The target is DNA-directed RNA polymerase II subunit RPB7 from Euplotes crassus.

Target sequence: MVELERVIRLEPRDLEPELESIISTKLSRMMKGTCSGDNGYIIDIISVGNIGDGLILDTNGEVEFPVKYTALIFKPNKGDVMDGIVTSVTQNSIIVTVGPQKVMIAHSSMPSNIEYDPSSKVYKTPEMDIIIKEDDEIRFRIIGVSFLASEITCAGSIDEPYLGPINTGGDP

Starting minibinder sequence: SPSNMSREELLKEHKEKLEKVEKKGGLEAEFLIPLLKDLIEKAEKGEEIEEAVELFNAFREAIRKLIQ

Backbone model:
């Protein structure tokens, strides 16, 4: 969670007795789901802190409020290890979803002996010690991050020890 | 094999790849389009491109197979 600050501008018609609720609603509408290079994705607004004194703008009668708030963020960084759910399996890659973020893991970023089976739509090794299918939980490392036009694009890898599908059911 | 292409020729080649990826569509294309756009934009602006090139190289074969 991260503490942030933003100036919220309200029109005169928005100045109602429940100002905190109006500011909270507007802040959520403006910021939730947005993405920046510095903060990643804002997942949710956890709390609205201090609402400062309003400054009336001479030109149009709008009022600016400095607002401190706490947000839940998601910011992927190169080198991060994360767990996600396989949401797509294709001949050339898998797509893994972590919260709001999609991560592509190319076939070349998987162990070299892994093969795609088009009939079952899974990746598997000849020894069957690694099997990757849709809906599996998988541990991966972020190997690249790109930010453009309010989007983050991530590349991942499972070509390391301790990475790959997570067997959470326990071996009997 | 790689050639000694000028910077302008390399940019043109990647823009052509972007167009082909856009035409293919689908989930892989939707993911790869921003990656290609970022590399092209940074190269055009003369920004440092090493990290973007690293990311592109991770997907080079996936891009090639998608647009074949």
């Amino acid at each position: 969670m991260v503490e942030l600050e933003r100036v919220i501008r309200l029109e005169p018609r928005d100045l109602e007795p429940e100002l905190e609720s109006i500011i909270s609603t507007k802040l959520s509408r403006m910021m939730k789901g947005t993405c920046s290079g510095d903060n990643g994705y804002i997942i949710d607004i956890i709390s609205v802190g201090n609402i400062g004194d309003g400054l009336i703008l001479d030109t149009n009668g709008e009022v600016e409020f400095p607002v401190k708030y706490t947000a839940l963020i998601f910011k992927p960084n190169k080198g991060d290890v994360m767990d996600g759910i396989v949401t797509s399996v294709t001949q050339n890659s898998i797509i893994v979803t972590v919260g709001p973020q999609k991560v592509m893991i190319a076939h070349s970023s998987m162990p070299s002996n892994i093969e795609y089976d088009p009939s079952s739509k899974v990746y598997k090794t000849p020894e069957m010690d690694i099997i990757i299918k849709e809906d599996d939980e998988i541990r991966f490392r972020i190997i690249g991050v790109s930010f453009l036009a309010s989007e983050i694009t991530c590349a991942g890898s499972i070509d390391e020890p301790y990475l790959g599908p997570i067997n959470t059911g326990g071996d009997p | 094999s790689p050639s000694n292409m000028s910077r302008e020729e390399l940019l043109k080649e990647h823009k052509e790849k972007l167009e082909k990826v856009e035409k293919k569509g689908g989930l892989e294309a939707e993911f790869l389009i921003p990656l290609l756009k970022d590399l092209i934009e940074k190269a055009e602006k003369g920004e440092e491109i090493e990290e973007a090139v690293e990311l592109f190289n991770a997907f080079r074969e996936a891009i090639r197979k998608l647009i074949q």

Every structure and binding effect described here comes from prediction, and none has been measured.

## Position 6

What does S6T, a replacement in a binder loop, do to the starting design? Predicted binding stays about the same. Threonine adds only a methyl group, and neither version can be placed reliably on the target. The starting design remains the baseline, the best design so far.

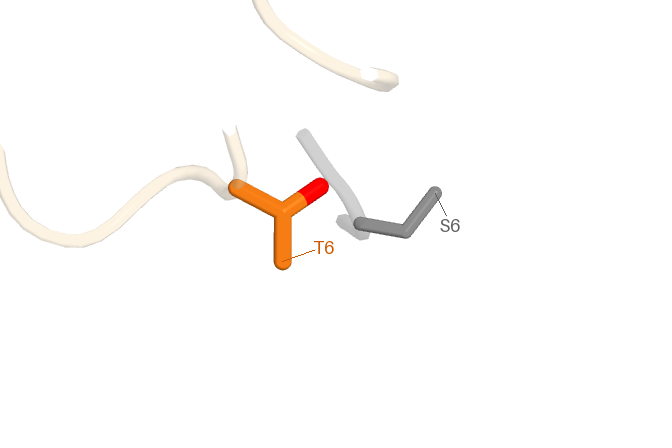
S6T with the old binder laid onto the new pose, the old side chain gray and the new one orange; target residues, blue elsewhere, are too distant to draw. Each close-up shows one of several predicted models, with close polar atoms joined by dashes; the text counts only contacts that most of the models share.

## Positions 31 and 38

What about F31Y and D38P together, in binder helix 2? The variant scores about level with the baseline, and neither replacement is kept. It does have a defined placement: Y31 hydrogen-bonds to the backbone of target K102 and C154 and rests against K102, M104 and T153, while binder P38 meets target L148. Plausible contacts alone need not mean stronger predicted binding.

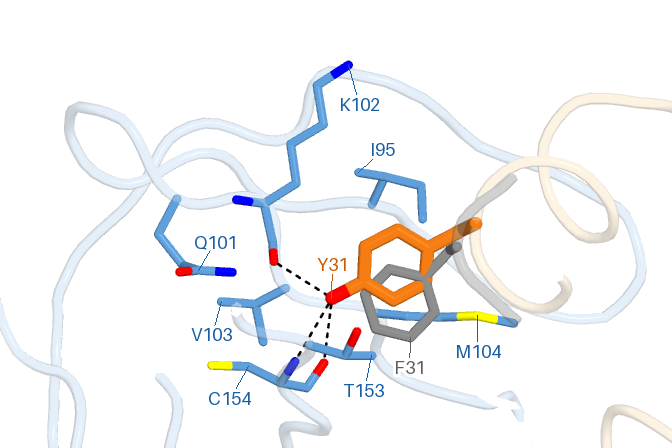
F31Y among target residues including K102, M104, T153 and C154.

## Positions 51 and 58

How does binder helix 3 respond to E51Q with A58I? This variant is predicted to bind more tightly and becomes the baseline. Where the starting design has no reliable placement, I58 now lies against target I143 and A155, and binder Q51 grazes target V145. A larger hydrocarbon side chain plausibly suits the nonpolar I143 and A155, though neither replacement is tested alone.

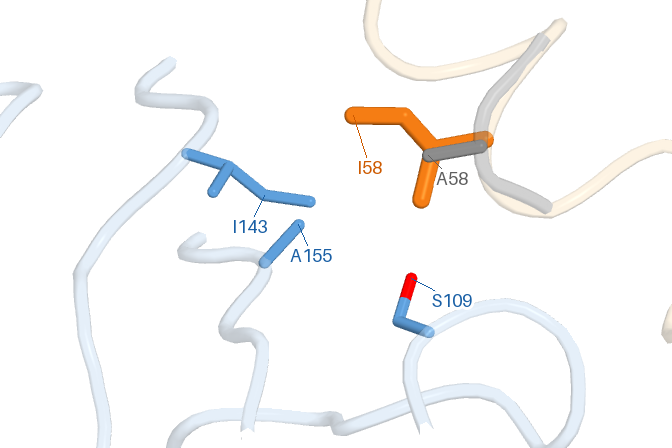
A58I beside target S109, I143 and A155.

## Positions 28 and 51

Suppose E28Q in helix 2 accompanies Q51E: what follows? Predicted binding is weaker, so both are dropped. In the baseline, E28 hydrogen-bonds to target T90 and S93 and touches M104, whereas binder Q51 only skims target V145. The variant has no dependable placement. Glutamate may accept bonds from those two hydroxyls better than neutral glutamine does, but position 51 could also contribute.

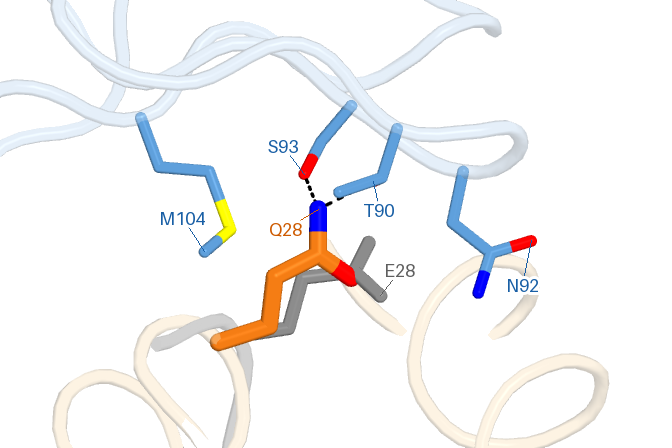
E28Q with target T90, N92, S93 and M104.

## Positions 28 and 59

What happens when two side chains shrink, through E28S and F59V? Predicted affinity decreases sharply, and the baseline stands. Serine is probably too short to reproduce the bonds from E28 to target T90 and S93. In helix 3, valine replaces a ring that covers target M104, A106 and A155. Either loss might explain why the variant finds no settled position.

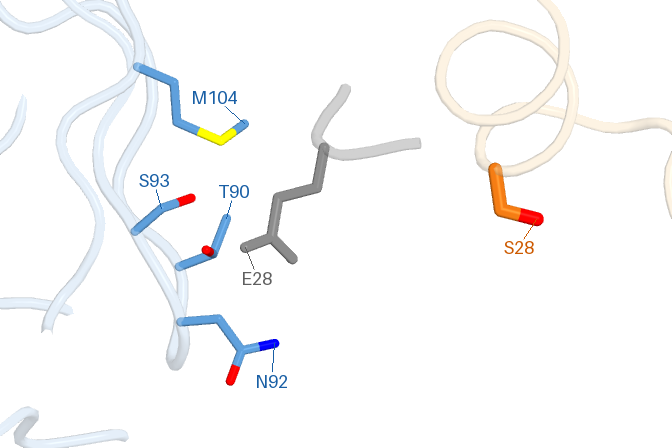
E28S, with the variant laid onto the earlier design's pose, near target T90, N92, S93 and M104.

## Position 65

And if K65G removes a side chain altogether, late in helix 3? The variant is a far better predicted binder and takes over as the baseline. K65 lies against target N92, which glycine only brushes, and elsewhere binder L27 gains contact with target S88. Perhaps the long lysine hinders the fit near that target loop, and removing it lets the binder settle differently.

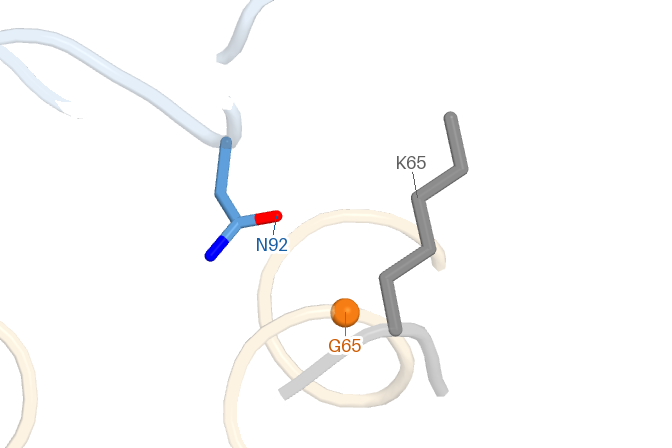
K65G next to target N92.

## Position 38

What does D38M do by itself in helix 2? It scores below the baseline and is set aside. D38 hydrogen-bonds to target S146 and touches L148; methionine keeps only the L148 contact. The likely cost, in this baseline, is giving up a hydrogen bond without reaching any new partner.

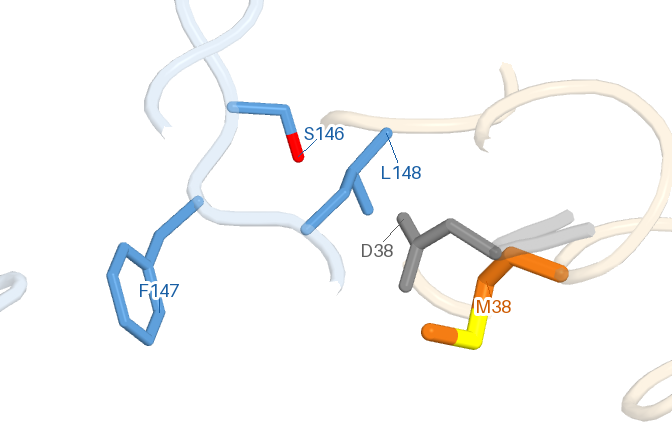
D38M alongside target S146, F147 and L148.

## Positions 59 and 66

How do F59Y and L66M, both in helix 3, fare? Predicted binding is much weaker, and neither is retained. Y59 keeps the ring's contacts with target M104 and A155, loses A106, and hydrogen-bonds to the backbone of M104 and C154. Binder position 66 hardly reaches target N92 with either side chain. Accommodating a hydroxyl in this largely nonpolar site may cost more than its bonds repay, although L66M cannot be cleared.

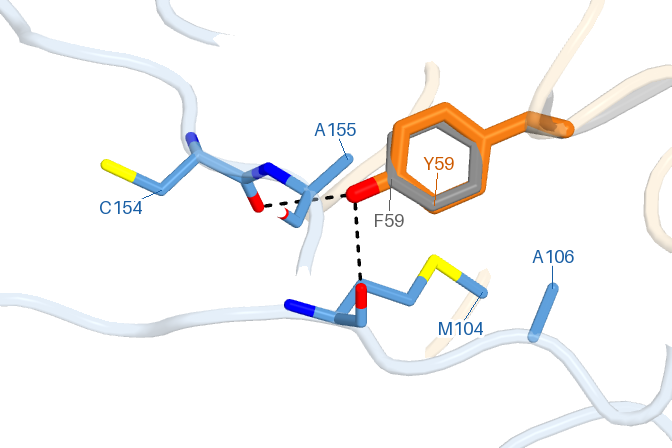
F59Y with target M104, A106, C154 and A155.

## Position 27

What comes of placing a charge in helix 2 with L27E? Predicted affinity increases, making this the new baseline. Leucine contacts only target S88. Glutamate preserves that contact, reaches target I95 and forms a salt bridge with target K102. Its carbon stem offers nonpolar surface while its tip pairs with a positive charge, a combination that probably explains the gain.

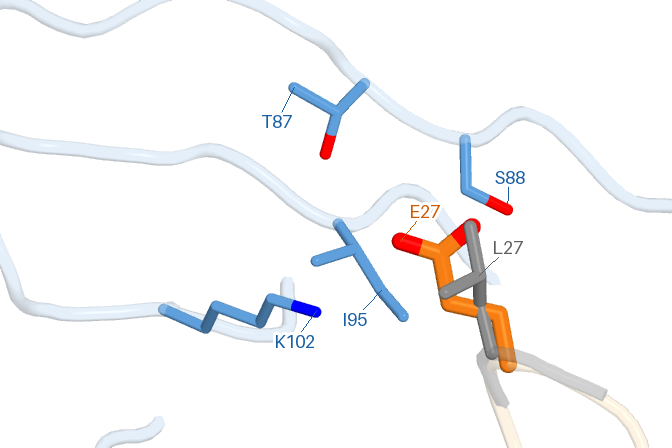
L27E among target T87, S88, I95 and K102.

## Positions 32 and 65

Where do L32M in helix 2 and G65S in helix 3 leave the design? It is a poorer predicted binder, so L32 and G65 stay. Methionine touches target M104 just as leucine does, and serine turns glycine's faint contact with target N92 into a hydrogen bond. These contacts do not explain the decline. A preference for minimal bulk at 65 would agree with K65G, but L32M may be responsible instead.

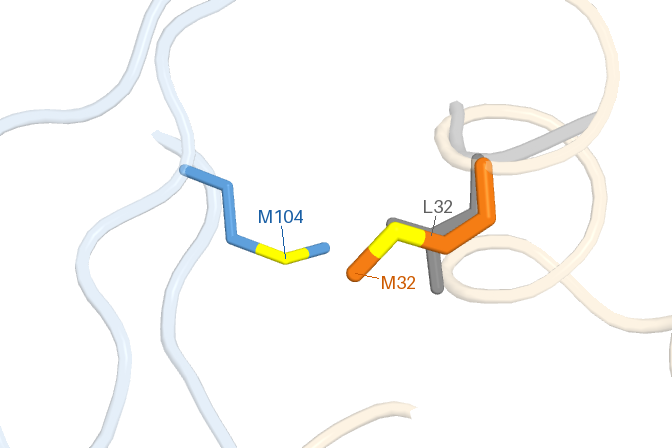
L32M beside target M104.

## Positions 52 and 59

What is the effect of A52S with F59R in helix 3? The variant scores far below the baseline and is discarded. Beforehand, A52 sits at the fringe of target S146 and L148, and binder F59 presses against target M104 and A155; afterwards the binder's placement is uncertain. Charged arginine seems ill suited to that nonpolar patch, though the serine's share is unknown.

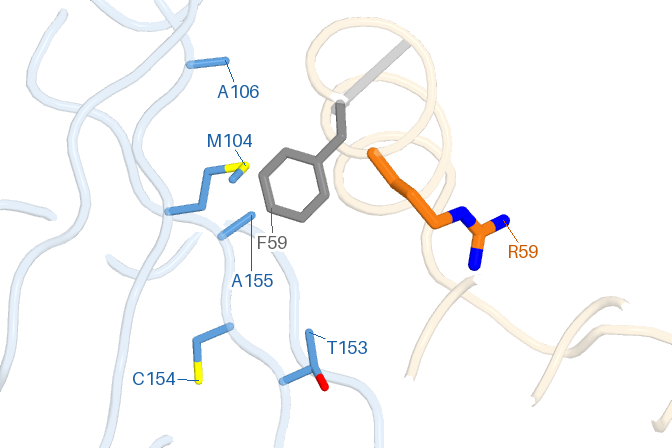
F59R with target M104, A106, T153, C154 and A155.

## Positions 38 and 51

What if D38M returns, now with Q51D? Predicted binding is stronger, and both replacements enter the baseline. Binder position 38 still contacts target L148, and position 51 still contacts target S146. Around them, binder L35 gains target L148, while binder P34 and L55 lose target E151 and V145, respectively.

Why might this differ from D38M alone? By now D38 already lacks its hydrogen bond to target S146, so methionine may have less to forfeit beside a leucine. The shorter aspartate at 51 could also help, and the gain belongs to the pair.

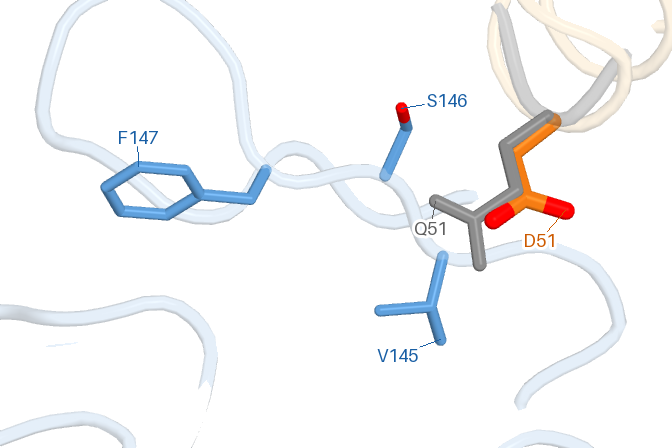
Q51D near target V145, S146 and F147.

## Position 66

Does L66E, near the binder's C terminus, make a difference? The variant is predicted to bind far more weakly, and leucine stays. L66 makes only glancing contact with target N92, yet with glutamate the binder cannot be positioned with any assurance. So slight a contact does not account for this; leucine may instead support the binder's own fold.

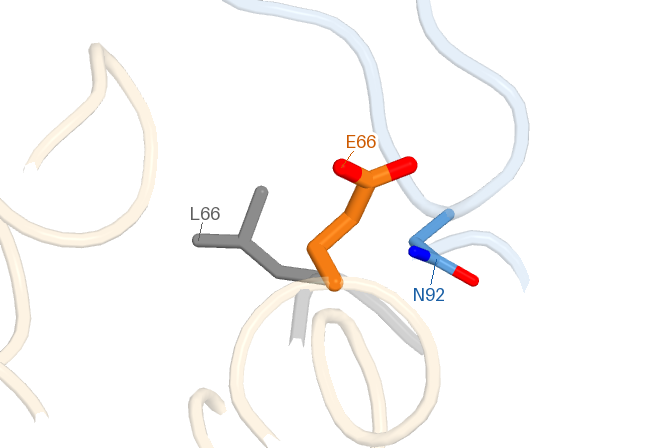
L66E next to target N92.

## Positions 27 and 55

How does E27Q combine with L55F in helix 3? Predicted affinity falls steeply, leaving the baseline unchanged. Q27 still hydrogen-bonds to target T87, now to its backbone too, but trades I95 for S88 and loses the K102 salt bridge. Binder F55 keeps leucine's contacts with target G144, S146 and T153, exchanging A155 for V145.

Elsewhere, binder F31 gains target I95, but binder E28 leaves target M104, binder D51 leaves target S146, and binder E54 loses its salt bridge to target K78. The missing charge, the bulkier ring or both may be shifting the whole interface.

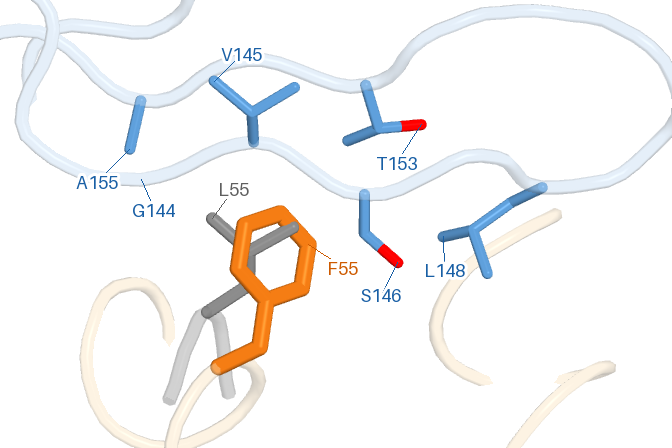
L55F with target residues including G144, V145, S146, T153 and A155.

## Positions 27 and 28

What if both neighbouring glutamates turn nonpolar, through E27F and E28V? This is a much poorer predicted binder, and it is not carried forward. In the baseline, E27 engages target T87, I95 and K102, while binder E28 hydrogen-bonds to target T90, N92 and S93. Neither new side chain can make those hydrogen bonds or the salt bridge, which probably explains why no clear binding arrangement emerges.

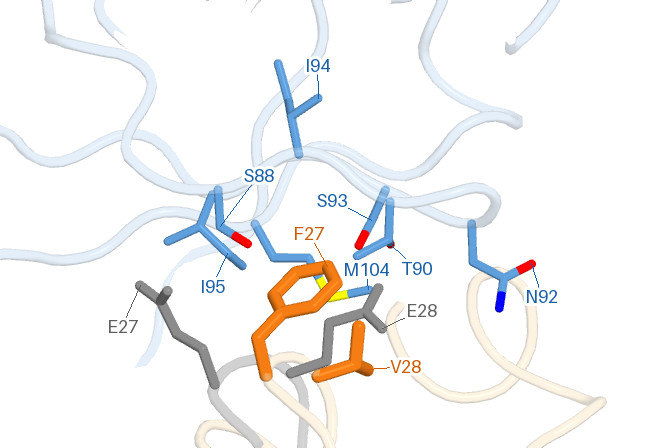
E27F and E28V among target residues including S88, T90, N92, S93 and I95.

## Positions 52 and 59 again

How does A52S do when paired with F59I? Predicted binding is far weaker, and both are rejected. Binder position 52 swaps marginal contacts with target S146 and L148 for one with G144. Binder I59 loses target M104 and A155 and scarcely reaches T153.

Binder E27, F31 and L35 gain contact with target T87, I95 and T153, respectively, but binder E28 loses target M104 and its hydrogen bond to N92. Position 59 seems to need phenylalanine's shape as well as its nonpolar character, with the caveat that A52S is also present.

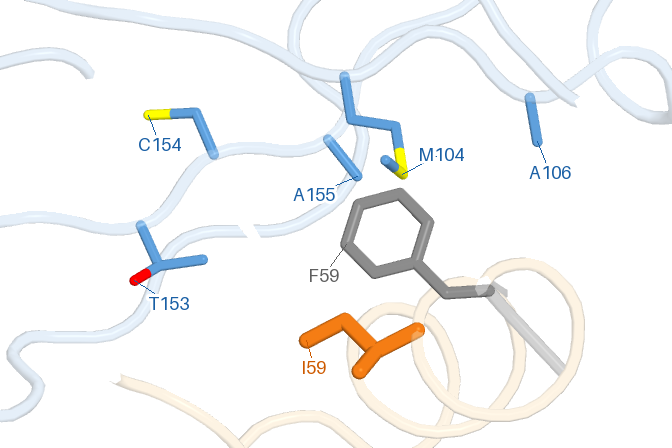
F59I beside target M104, A106, T153, C154 and A155.

## Position 19

What does E19A do in binder helix 1? Predicted affinity is essentially unchanged, and the baseline keeps E19. Neither side chain has a lasting contact with the target, so there is apparently little at the interface to gain or lose.

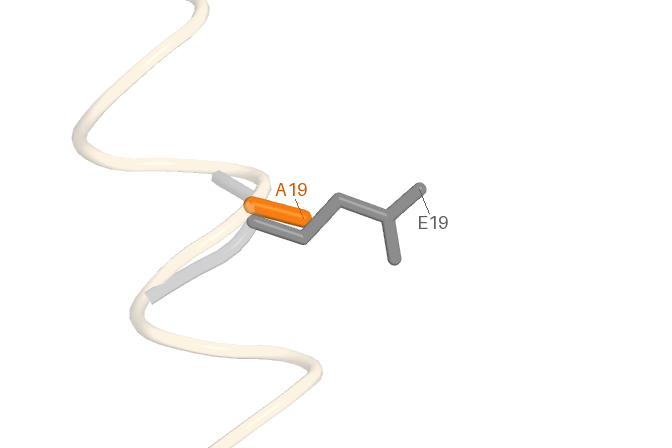
E19A, with no target residue near enough to be drawn.

## The resulting design

The best design is the variant that introduces D38M and Q51D. Relative to the start it carries L27E, D38M, E51D, A58I and K65G. It is predicted to bind far more tightly, with a confidently modelled interface.

Final sequence: SPSNMSREELLKEHKEKLEKVEKKGGEEAEFLIPLLKMLIEKAEKGEEIEDAVELFNIFREAIRGLIQ

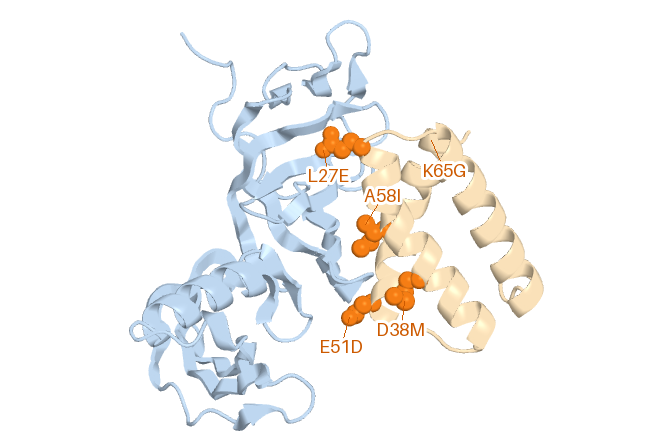
The whole final complex, with the target pale blue, the binder pale orange and the side chains that differ from the start as orange spheres.

So what does this target want from a binder? The predictions favor a nonpolar centre supplied by helices 2 and 3. Binder F59 covers target M104 and A155, and binder I58 meets target I143 and A155. Binder L55 lies across target G144, S146, T153 and A155. From helix 2, F31 spans target K102, V103, M104 and T153, binder L32 joins it at M104, and binder L35 and M38 share target L148.

Around that centre, the predictions favor well-placed acidic side chains. Binder E27 pairs with target K102 and hydrogen-bonds to T87, binder E28 bonds to target T90, N92 and S93, and binder E54 pairs with target K78. Binder D51 rests against target S146. Near target N92, they favor glycine at binder position 65 and leucine at 66. Single replacements support E27, G65 and L66 most directly; the other preferences rest on paired replacements or on modelled contacts alone.

The predictions argue against removing the charges at binder positions 27 and 28, putting a long lysine at 65 or a glutamate at 66, and, less certainly, enlarging L55. Every variant that gives up F59 scores far below its baseline, though each also carries another replacement. An added hydrogen bond is no guarantee of stronger predicted binding, so each new contact is best judged alongside what happens to the rest of the interface.